The target is a GGDEF domain-containing protein from Klebsiella.

Target sequence: MMMIDIDNFKMINDTWGHPMGDRVILAVADLIKKNVRSEDIVARLGGEEFGVIMTNINPTDAEKFAERIRRTIESRTQNGNSYNIPKTITLSIGLLNIRNTHSTLSQVNHLVDKALYDAKRKGKNCVVAKTLNEMRQ

Starting minibinder sequence: METPEEVYRRVARRHGRTYEGVVRAARRAADEAAKVSPEPMESVEVLIFLGVARGRPPEEVEFLPQFQ

In silico complex, binder last:
């Protein structure tokens, strides 16, 4: 699964206003939807954050998939983009690979949030992957 | 680490709602998402919980339907 956050979104709103921020969100949502499989589930969790659930995918392919989303948003929002966005948009992505069936909602939320936090701390515009492969207790 | 019940109680308090009201709203949001998605109910419930755990009412989690 992935948790996705739009980098520097507050600055976009502060610089170009909330209507531009809304356009950025719509563009990111459109690009994510166009790049997921038909069996994947995508939700906007609120504000500038998105979640993606992927099943029947190994960790290597999940990381390639997350990296493809990251690259696609960056490349499609460069100068002359079709979304009329005045600044290149980048994403920070937390990827969590779940290896067992006994994971709790609290464990999933904690680790994917930590992965996203680590992506931001590494300089944003990157994917950080973690694995939840055993129950804690 | 908060249990799901503790998360729902925190969000209910934050938004001036009852625990039971928020839990019903989350179940309703999951049911509506399942009508428009072939995805397992479990996946829908995870994403609603992630939004609620971040302090959002369940109704603010917006599922993005698959389109051609």
């Amino acid at each position: 699964m992935m948790m996705i956050d739009i980098d520097n979104f507050k600055m976009i709103n502060d610089t170009w206003g909330h209507p531009m921020g809304d356009r950025v969100i719509l563009a990111v949502a459109d690009l994510i939807k166009k790049n997921v499989r038909s069996e994947d589930i995508v939700a906007r969790l609120g504000g500038e954050e998105f979640g993606v659930i992927m099943t029947n995918i190994n960790p290597t392919d999940a990381e390639k998939f997350a990296e493809r989303i990251r690259r696609t948003i960056e490349s499609r929002t460069q100068n002359g983009n079709s979304y009329n966005i005045p600044k290149t948009i980048t994403l920070s992505i937390g990827l969590l690979n779940i290896r067992n069936t006994h994971s709790t909602l609290s464990q999933v939320n904690h680790l994917v949030d930590k992965a996203l936090y680590d992506a931001k701390r590494k300089g944003k515009n990157c994917v950080v992957a973690k694995t939840l492969n055993e129950m804690r207790q | 680490m908060e249990t799901p019940e503790e998360v729902y109680r925190r969000v209910a308090r934050r938004h001036g709602r009852t625990y039971e009201g928020v839990v019903r709203a989350a179940r309703r949001a999951a049911d509506e998402a399942a009508k428009v998605s072939p995805e397992p109910m479990e996946s829908v419930e995870v994403l609603i919980f992630l939004g609620v755990a971040r302090g959002r009412p369940p109704e603010e989690v917006e599922f993005l339907p698959q389109f051609q």

Every structure and binding outcome here comes from a prediction model, and none has been measured.

## Step 1: L50K and F67H

Binder Leu50 rests against the target's Met1, Met3, Leu45 and Asn109, while Phe67 grazes target Lys33. Compared with the starting design, does L50K with F67H improve predicted binding?

Result: No, predicted binding declines, and both mutations are dropped. Lys50 hydrogen-bonds to target Asn109 and forms a salt bridge with Asp113, while His67 finds no steady partner. Placing a charge among greasy side chains may cost more than these bonds repay.

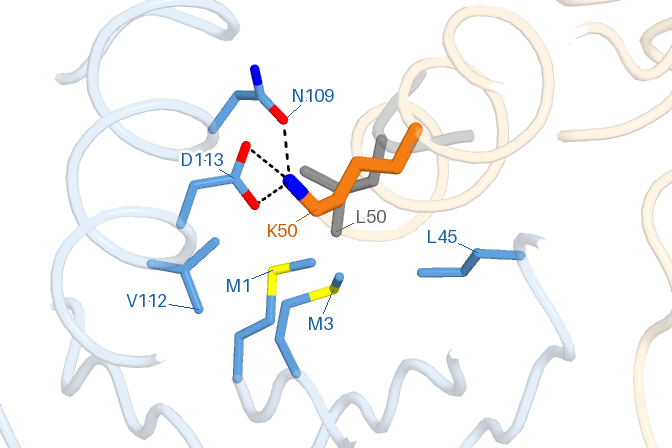
L50K near target Met1, Met3, Leu45, Asn109 and Asp113, with the old side chain gray, the new one orange and target residues blue. Only one of the repeated predictions is pictured each time, with dashes for its possible hydrogen bonds; a bond that most other predictions lack is treated as absent in the text.

## Step 2: L47F, R56A, E60D and F67Y

Binder Leu47 lies on the target's Ile41, Ala43, Leu45, Gly51 and Ile53, and Arg56 meets Gly46. Glu60 and Phe67 brush target Arg44 and Lys33, respectively. Does this variant gain or lose predicted affinity?

Result: It loses predicted affinity and is set aside. Phe47 adds target Val52, but Ala56 hardly reaches Gly46, and binder Pro4 and Ser43 lose their contacts. The bulky ring may displace its helix, though no mutation is tested alone.

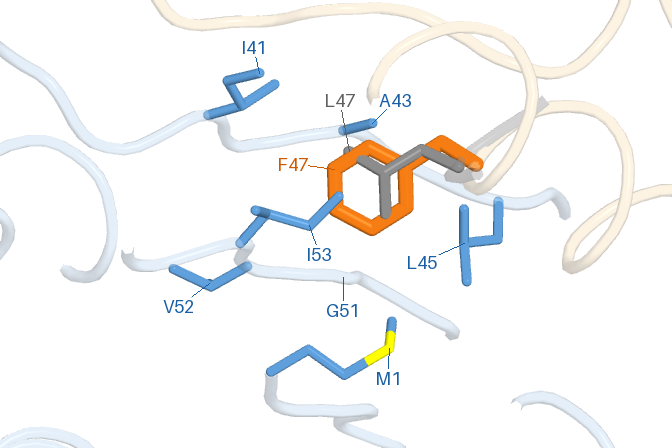
L47F among target Ile41, Ala43, Leu45, Gly51, Val52 and Ile53.

## Step 3: S43L

Binder Ser43, on the third helix, touches the target's Ile53. How does S43L change predicted binding?

Result: It boosts predicted binding, and this variant becomes the working design. Leu43 reaches both target Ile41 and Ile53, probably covering these hydrophobic strand residues better than a small, polar serine can.

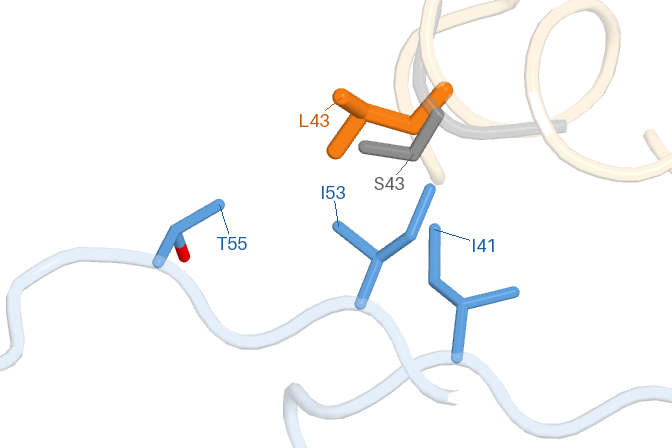
S43L beside target Ile41, Ile53 and Thr55.

## Step 4: F49H, L50S, V61E and E62A

Binder Phe49 contacts the target's Leu105 and Asn109, and Leu50 covers the patch around Met3. Val61 skims target residues 43 to 45, while Glu62 holds Arg44 through a backbone hydrogen bond and a salt bridge. In brief, what is the predicted consequence for binding?

Result: A steep decline, so the working design stands. The model cannot place this binder reliably. Making three hydrophobic residues polar plausibly strips away too much packing.

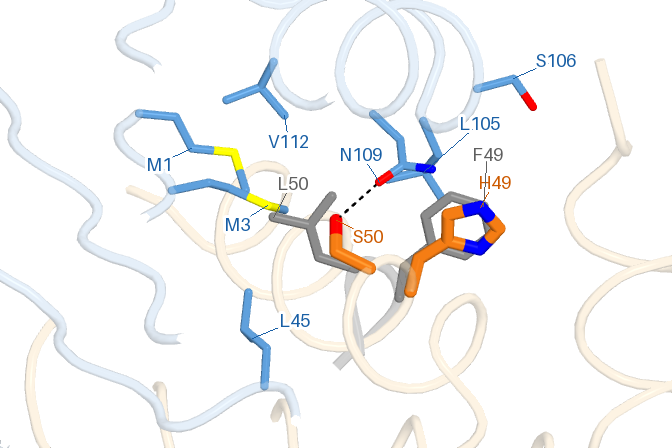
L50S and F49H with target Met1, Met3, Leu45, Leu105 and Asn109.

## Step 5: E60P and P65Y

Binder loop residues Glu60 and Pro65 only lightly touch the target's Arg44 and Lys33, respectively. Are E60P and P65Y predicted to help or hurt?

Result: They hurt badly in the prediction, leave no trustworthy pose and are discarded. Such faint contacts do not explain this. Adding one proline and removing another may distort the backbone around the binder's short strand.

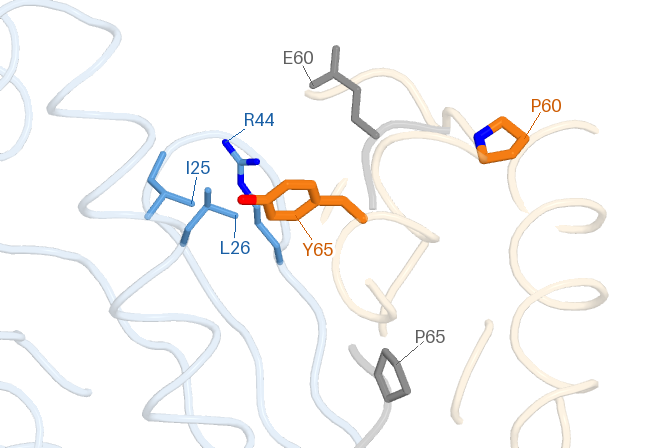
P65Y and E60P laid onto the earlier design's pose, with target Ile25, Leu26 and Arg44.

## Step 6: F67L

In the working design, binder Phe67 leans on the target's Ser38. Does F67L improve predicted binding?

Result: No, predicted binding is on a par, and Phe67 stays. Leu67 lies against target Lys33 and Lys34 instead, apparently trading one peripheral contact for others of similar worth.

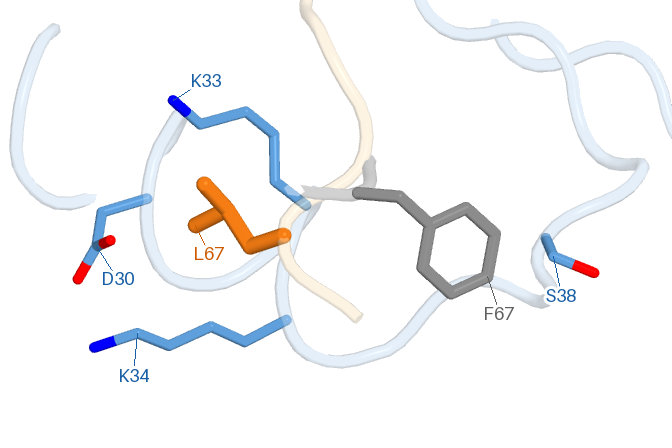
F67L near target Asp30, Lys33, Lys34 and Ser38.

## Step 7: E39Q, R56Q, E60D and F63A

Binder Glu39 touches the target's Ile41, Arg56 meets Gly46, Glu60 grazes Arg44, and Phe63 covers Ile41 and Ala43. Is affinity expected to rise or fall with these mutations?

Result: Predicted affinity falls sharply, and none is kept. No reliable complex emerges. Removing the Phe63 ring from a hydrophobic surface is a likely cause, but the other mutations may share the blame.

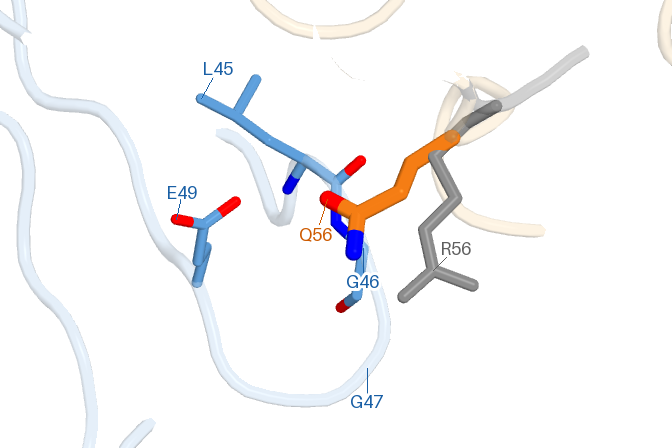
R56Q with target Leu45, Gly46, Gly47 and Glu49.

## Step 8: V61Y

Binder Val61 sits just within reach of the target's Ala43, Arg44 and Leu45. What does V61Y do to predicted binding?

Result: It erodes predicted binding, so valine stays. Tyr61 settles on target Leu45, while binder Leu47 loses Leu45 and Ala43. The ring seems to crowd out a better-placed neighbor, even though binder Arg56 gains a salt bridge with target Glu48.

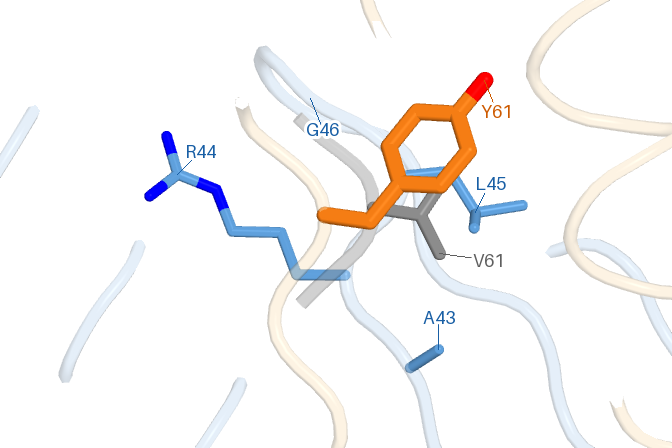
V61Y beside target Ala43, Arg44, Leu45 and Gly46.

## Step 9: P4L, L43Q, E62D and F67I

Binder Pro4 touches the target's Leu105, Leu43 covers Ile41 and Ile53, Glu62 pairs with Arg44, and Phe67 meets Ser38. What is the modelled effect on binding, in short?

Result: A large decline, and the variant is dropped. Gln43 puts a polar amide against the same isoleucines, and Asp62 keeps the backbone bond but loses the salt bridge. Leu4 and Ile67 make little contact. These losses may add up.

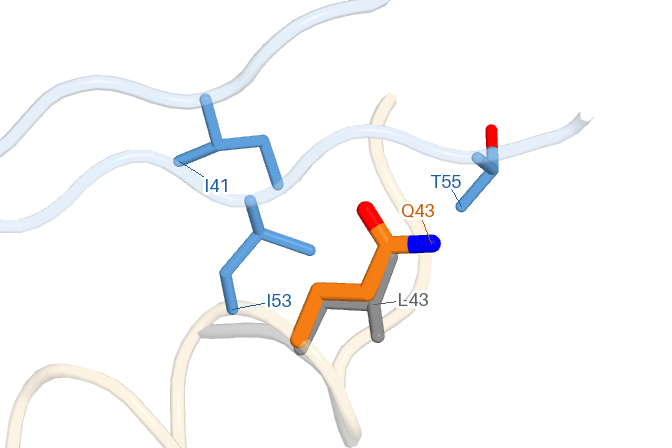
L43Q next to target Ile41, Ile53 and Thr55.

## Step 10: V46T and L64Y

Binder Val46 contacts the target's Met1, Ile53 and Leu105. Leu64 nestles among target Ala29, Lys33, Val42 and Phe50, with a backbone hydrogen bond to Val42. Do V46T and L64Y help or hurt predicted binding?

Result: They help, and both join the working design. Tyr64 keeps leucine's contacts and adds target Ala43 and Arg44, while Thr46 lets go of Met1. Binder Arg56 also gains a salt bridge with target Glu49. The ring may fill its pocket better, though its contribution is not isolated.

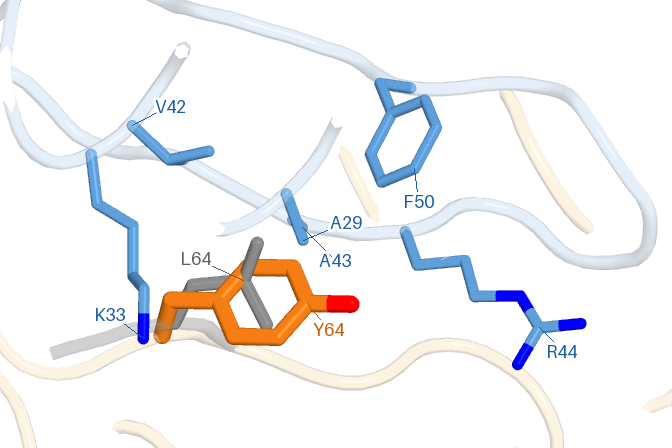
L64Y among target Ala29, Lys33, Val42, Ala43, Arg44 and Phe50.

## Step 11: G51A

Binder Gly51, in the third helix, scarcely reaches the target's Leu45. Does G51A bind better than the working design in the model?

Result: No, predicted binding is about level, and glycine stays for this round. The new methyl group meets target Leu45, but binder Val61 loses that contact, so the changes may cancel.

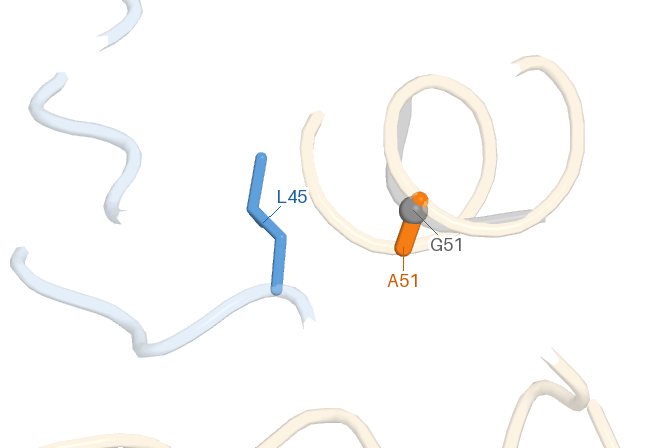
G51A facing target Leu45.

## Step 12: K35E and Q66R

Binder Lys35 has no lasting contact with the target, and Gln66 lies against target Ser38. Do K35E and Q66R gain or lose predicted affinity?

Result: Neither, so the working design is unchanged. Glu35 still has no partner, and Arg66 stays on Ser38. The salt bridge from binder Arg56 to target Glu49 disappears, hinting that it contributes little.

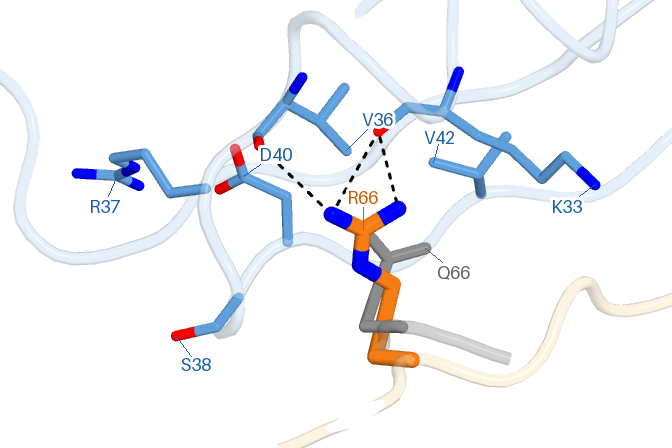
Q66R near target Lys33, Val36, Arg37, Ser38 and Asp40.

## Step 13: T3S, E39M, L47Q and A53N

Binder Thr3 and Ala53 brush the target's Ser106 and Asn109, respectively. Glu39 touches target Ile41, and Leu47 spans Ile41, Leu45, Gly51 and Ile53. How do these mutations alter predicted binding?

Result: They weaken it, and the variant is set aside. Gln47 hydrogen-bonds to the backbone of target Ile41 and Gly51 but loses Leu45, while Asn53 bonds to Asn109. Burying an amide in leucine's place probably outweighs the new bonds, although the mutations are not separated.

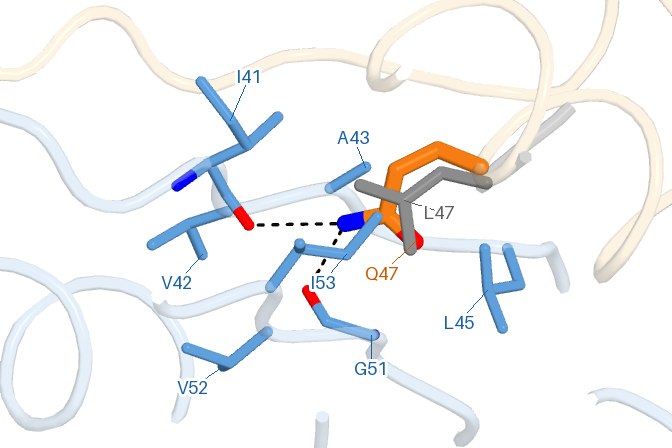
L47Q among target Ile41, Ala43, Leu45, Gly51 and Ile53.

## Step 14: R56H

Binder Arg56 touches the target's Gly46 and forms a salt bridge with Glu49. What is the predicted consequence of R56H for binding?

Result: Improvement, and His56 enters the working design. It lies against target Leu45 and Gly46, and hydrogen-bonds to Glu49 and the Gly46 backbone. A compact ring offering both packing and polar bonds seems to suit this loop better than flexible arginine.

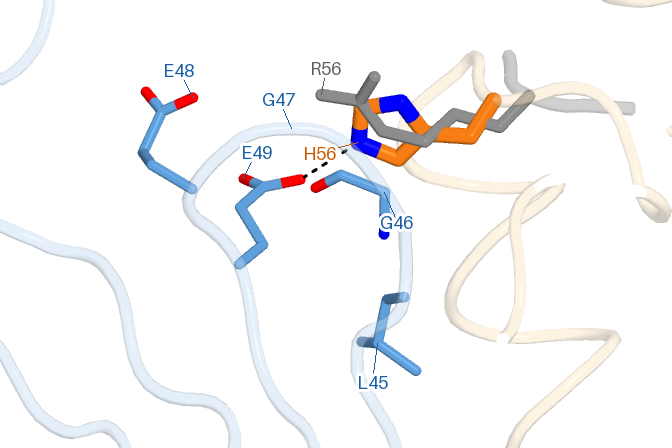
R56H beside target Leu45, Gly46, Gly47, Glu48 and Glu49.

## Step 15: E39M, F49Y, G51A and Q66R

Binder Glu39 touches the target's Ile41, Phe49 contacts Leu105 and Asn109, Gly51 grazes Leu45, and Gln66 meets Ser38. Is this combination expected to help or hurt?

Result: It helps predicted binding, and all four mutations are carried forward. Met39 stays on Ile41, Tyr49 keeps only Leu105, Ala51 meets Leu45, and Arg66 remains on Ser38. G51A and Q66R appeared earlier in neutral variants, so the gain may come from methionine's hydrophobicity or from Tyr49. The contacts do not settle it.

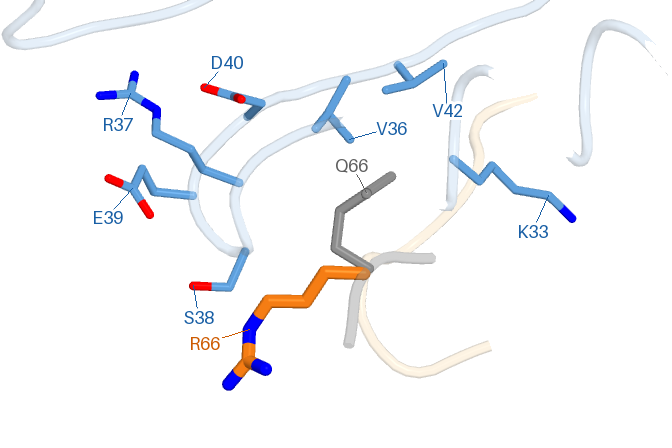
Q66R with target Lys33, Val36, Arg37, Ser38, Glu39 and Asp40.

## Step 16: R66T

Binder Arg66 rests on the target's Ser38. Does R66T improve predicted binding over the working design?

Result: No, predicted binding is much the same, and arginine stays. Thr66 adds target Val36 and a hydrogen bond to the Ser38 backbone. This loop position appears tolerant of different polar side chains.

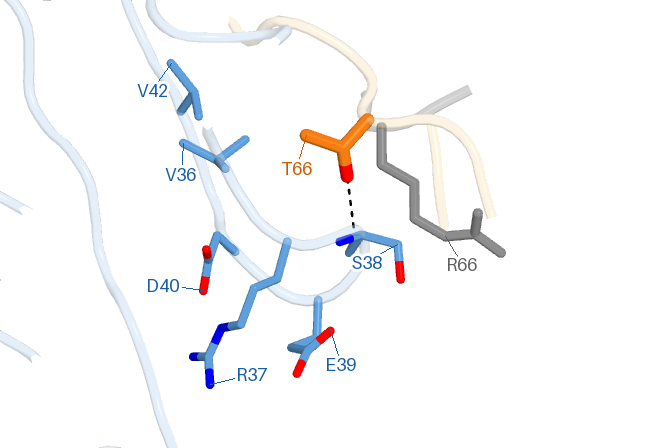
R66T near target Val36, Arg37, Ser38 and Asp40.

## Step 17: P4Q, L43W, Y49M and Y64L

Binder Pro4 skims the target's Ser106, Leu43 covers Ile41 and Ile53, Tyr49 touches Leu105, and Tyr64 fills the pocket by Phe50. Does predicted affinity go up or down with these mutations?

Result: It drops heavily, and none is retained. Trp43 reaches target Ile98, but both it and binder Leu47 lose Ile41. Leu64 gives up target Ala43 and Arg44. An oversized tryptophan and a less filled pocket may both contribute.

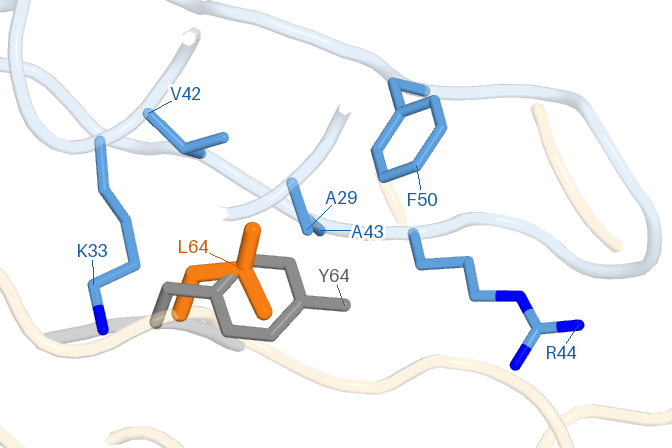
Y64L among target Ala29, Lys33, Val42, Ala43, Arg44 and Phe50.

## Step 18: A51V and E62Y

Binder Ala51 touches the target's Leu45, and Glu62 makes a backbone hydrogen bond with Arg44. How do A51V and E62Y change predicted binding?

Result: They reduce it, and both are dropped. Those contacts survive, but binder His56 loses target Leu45 and its bond to Gly46, and binder Thr46 loses Ile53. Branched valine may nudge the helix aside, though Tyr62 could also be responsible.

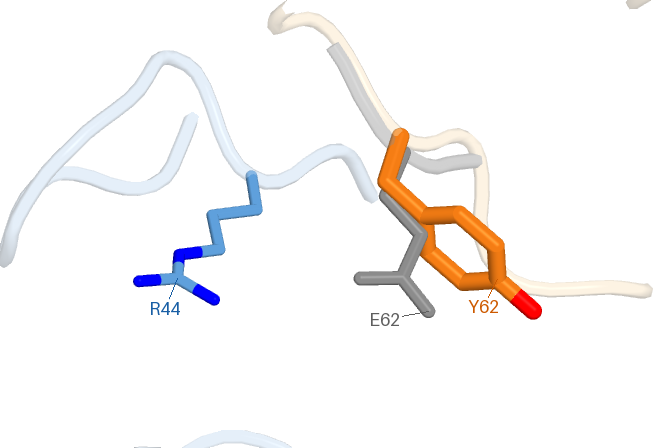
E62Y beside target Arg44.

## What the predictions favor

The best design is the one from step 15, predicted to bind far better than the start. It carries E39M, S43L, V46T, F49Y, G51A, R56H, L64Y and Q66R.

Final sequence: METPEEVYRRVARRHGRTYEGVVRAARRAADEAAKVSPMPMELVETLIYLAVARGHPPEEVEFYPRFQ

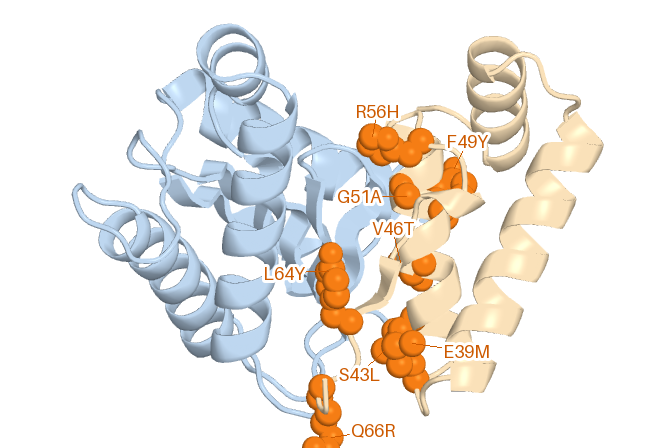
The final complex, with the target pale blue, the binder pale orange and side chains that differ from the start as orange spheres.

The predictions favor medium-sized hydrophobic side chains along the binder's third helix. Leu43 and Leu47 cover the target's Ile41, Leu45 and Ile53, and Leu50 covers Met1 and Met3. Nearby, binder Arg54 pairs with target Glu49 and Asp113, and histidine at 56 suits the Gly46 loop.

The binder's strand bonds to the backbone of target Arg44 and Val42 through positions 62 and 64, and the favored design has aromatic rings at 63 and 64. Binder positions 66 and 67 appear more forgiving.

Variants with polar residues at binder 43, 47 or 50, larger rings at 43, 47 or 61, or proline changes flanking the strand all fare worse in the model, although most carry several mutations. Extra hydrogen bonds or salt bridges are not expected to pay when they come at the cost of hydrophobic packing.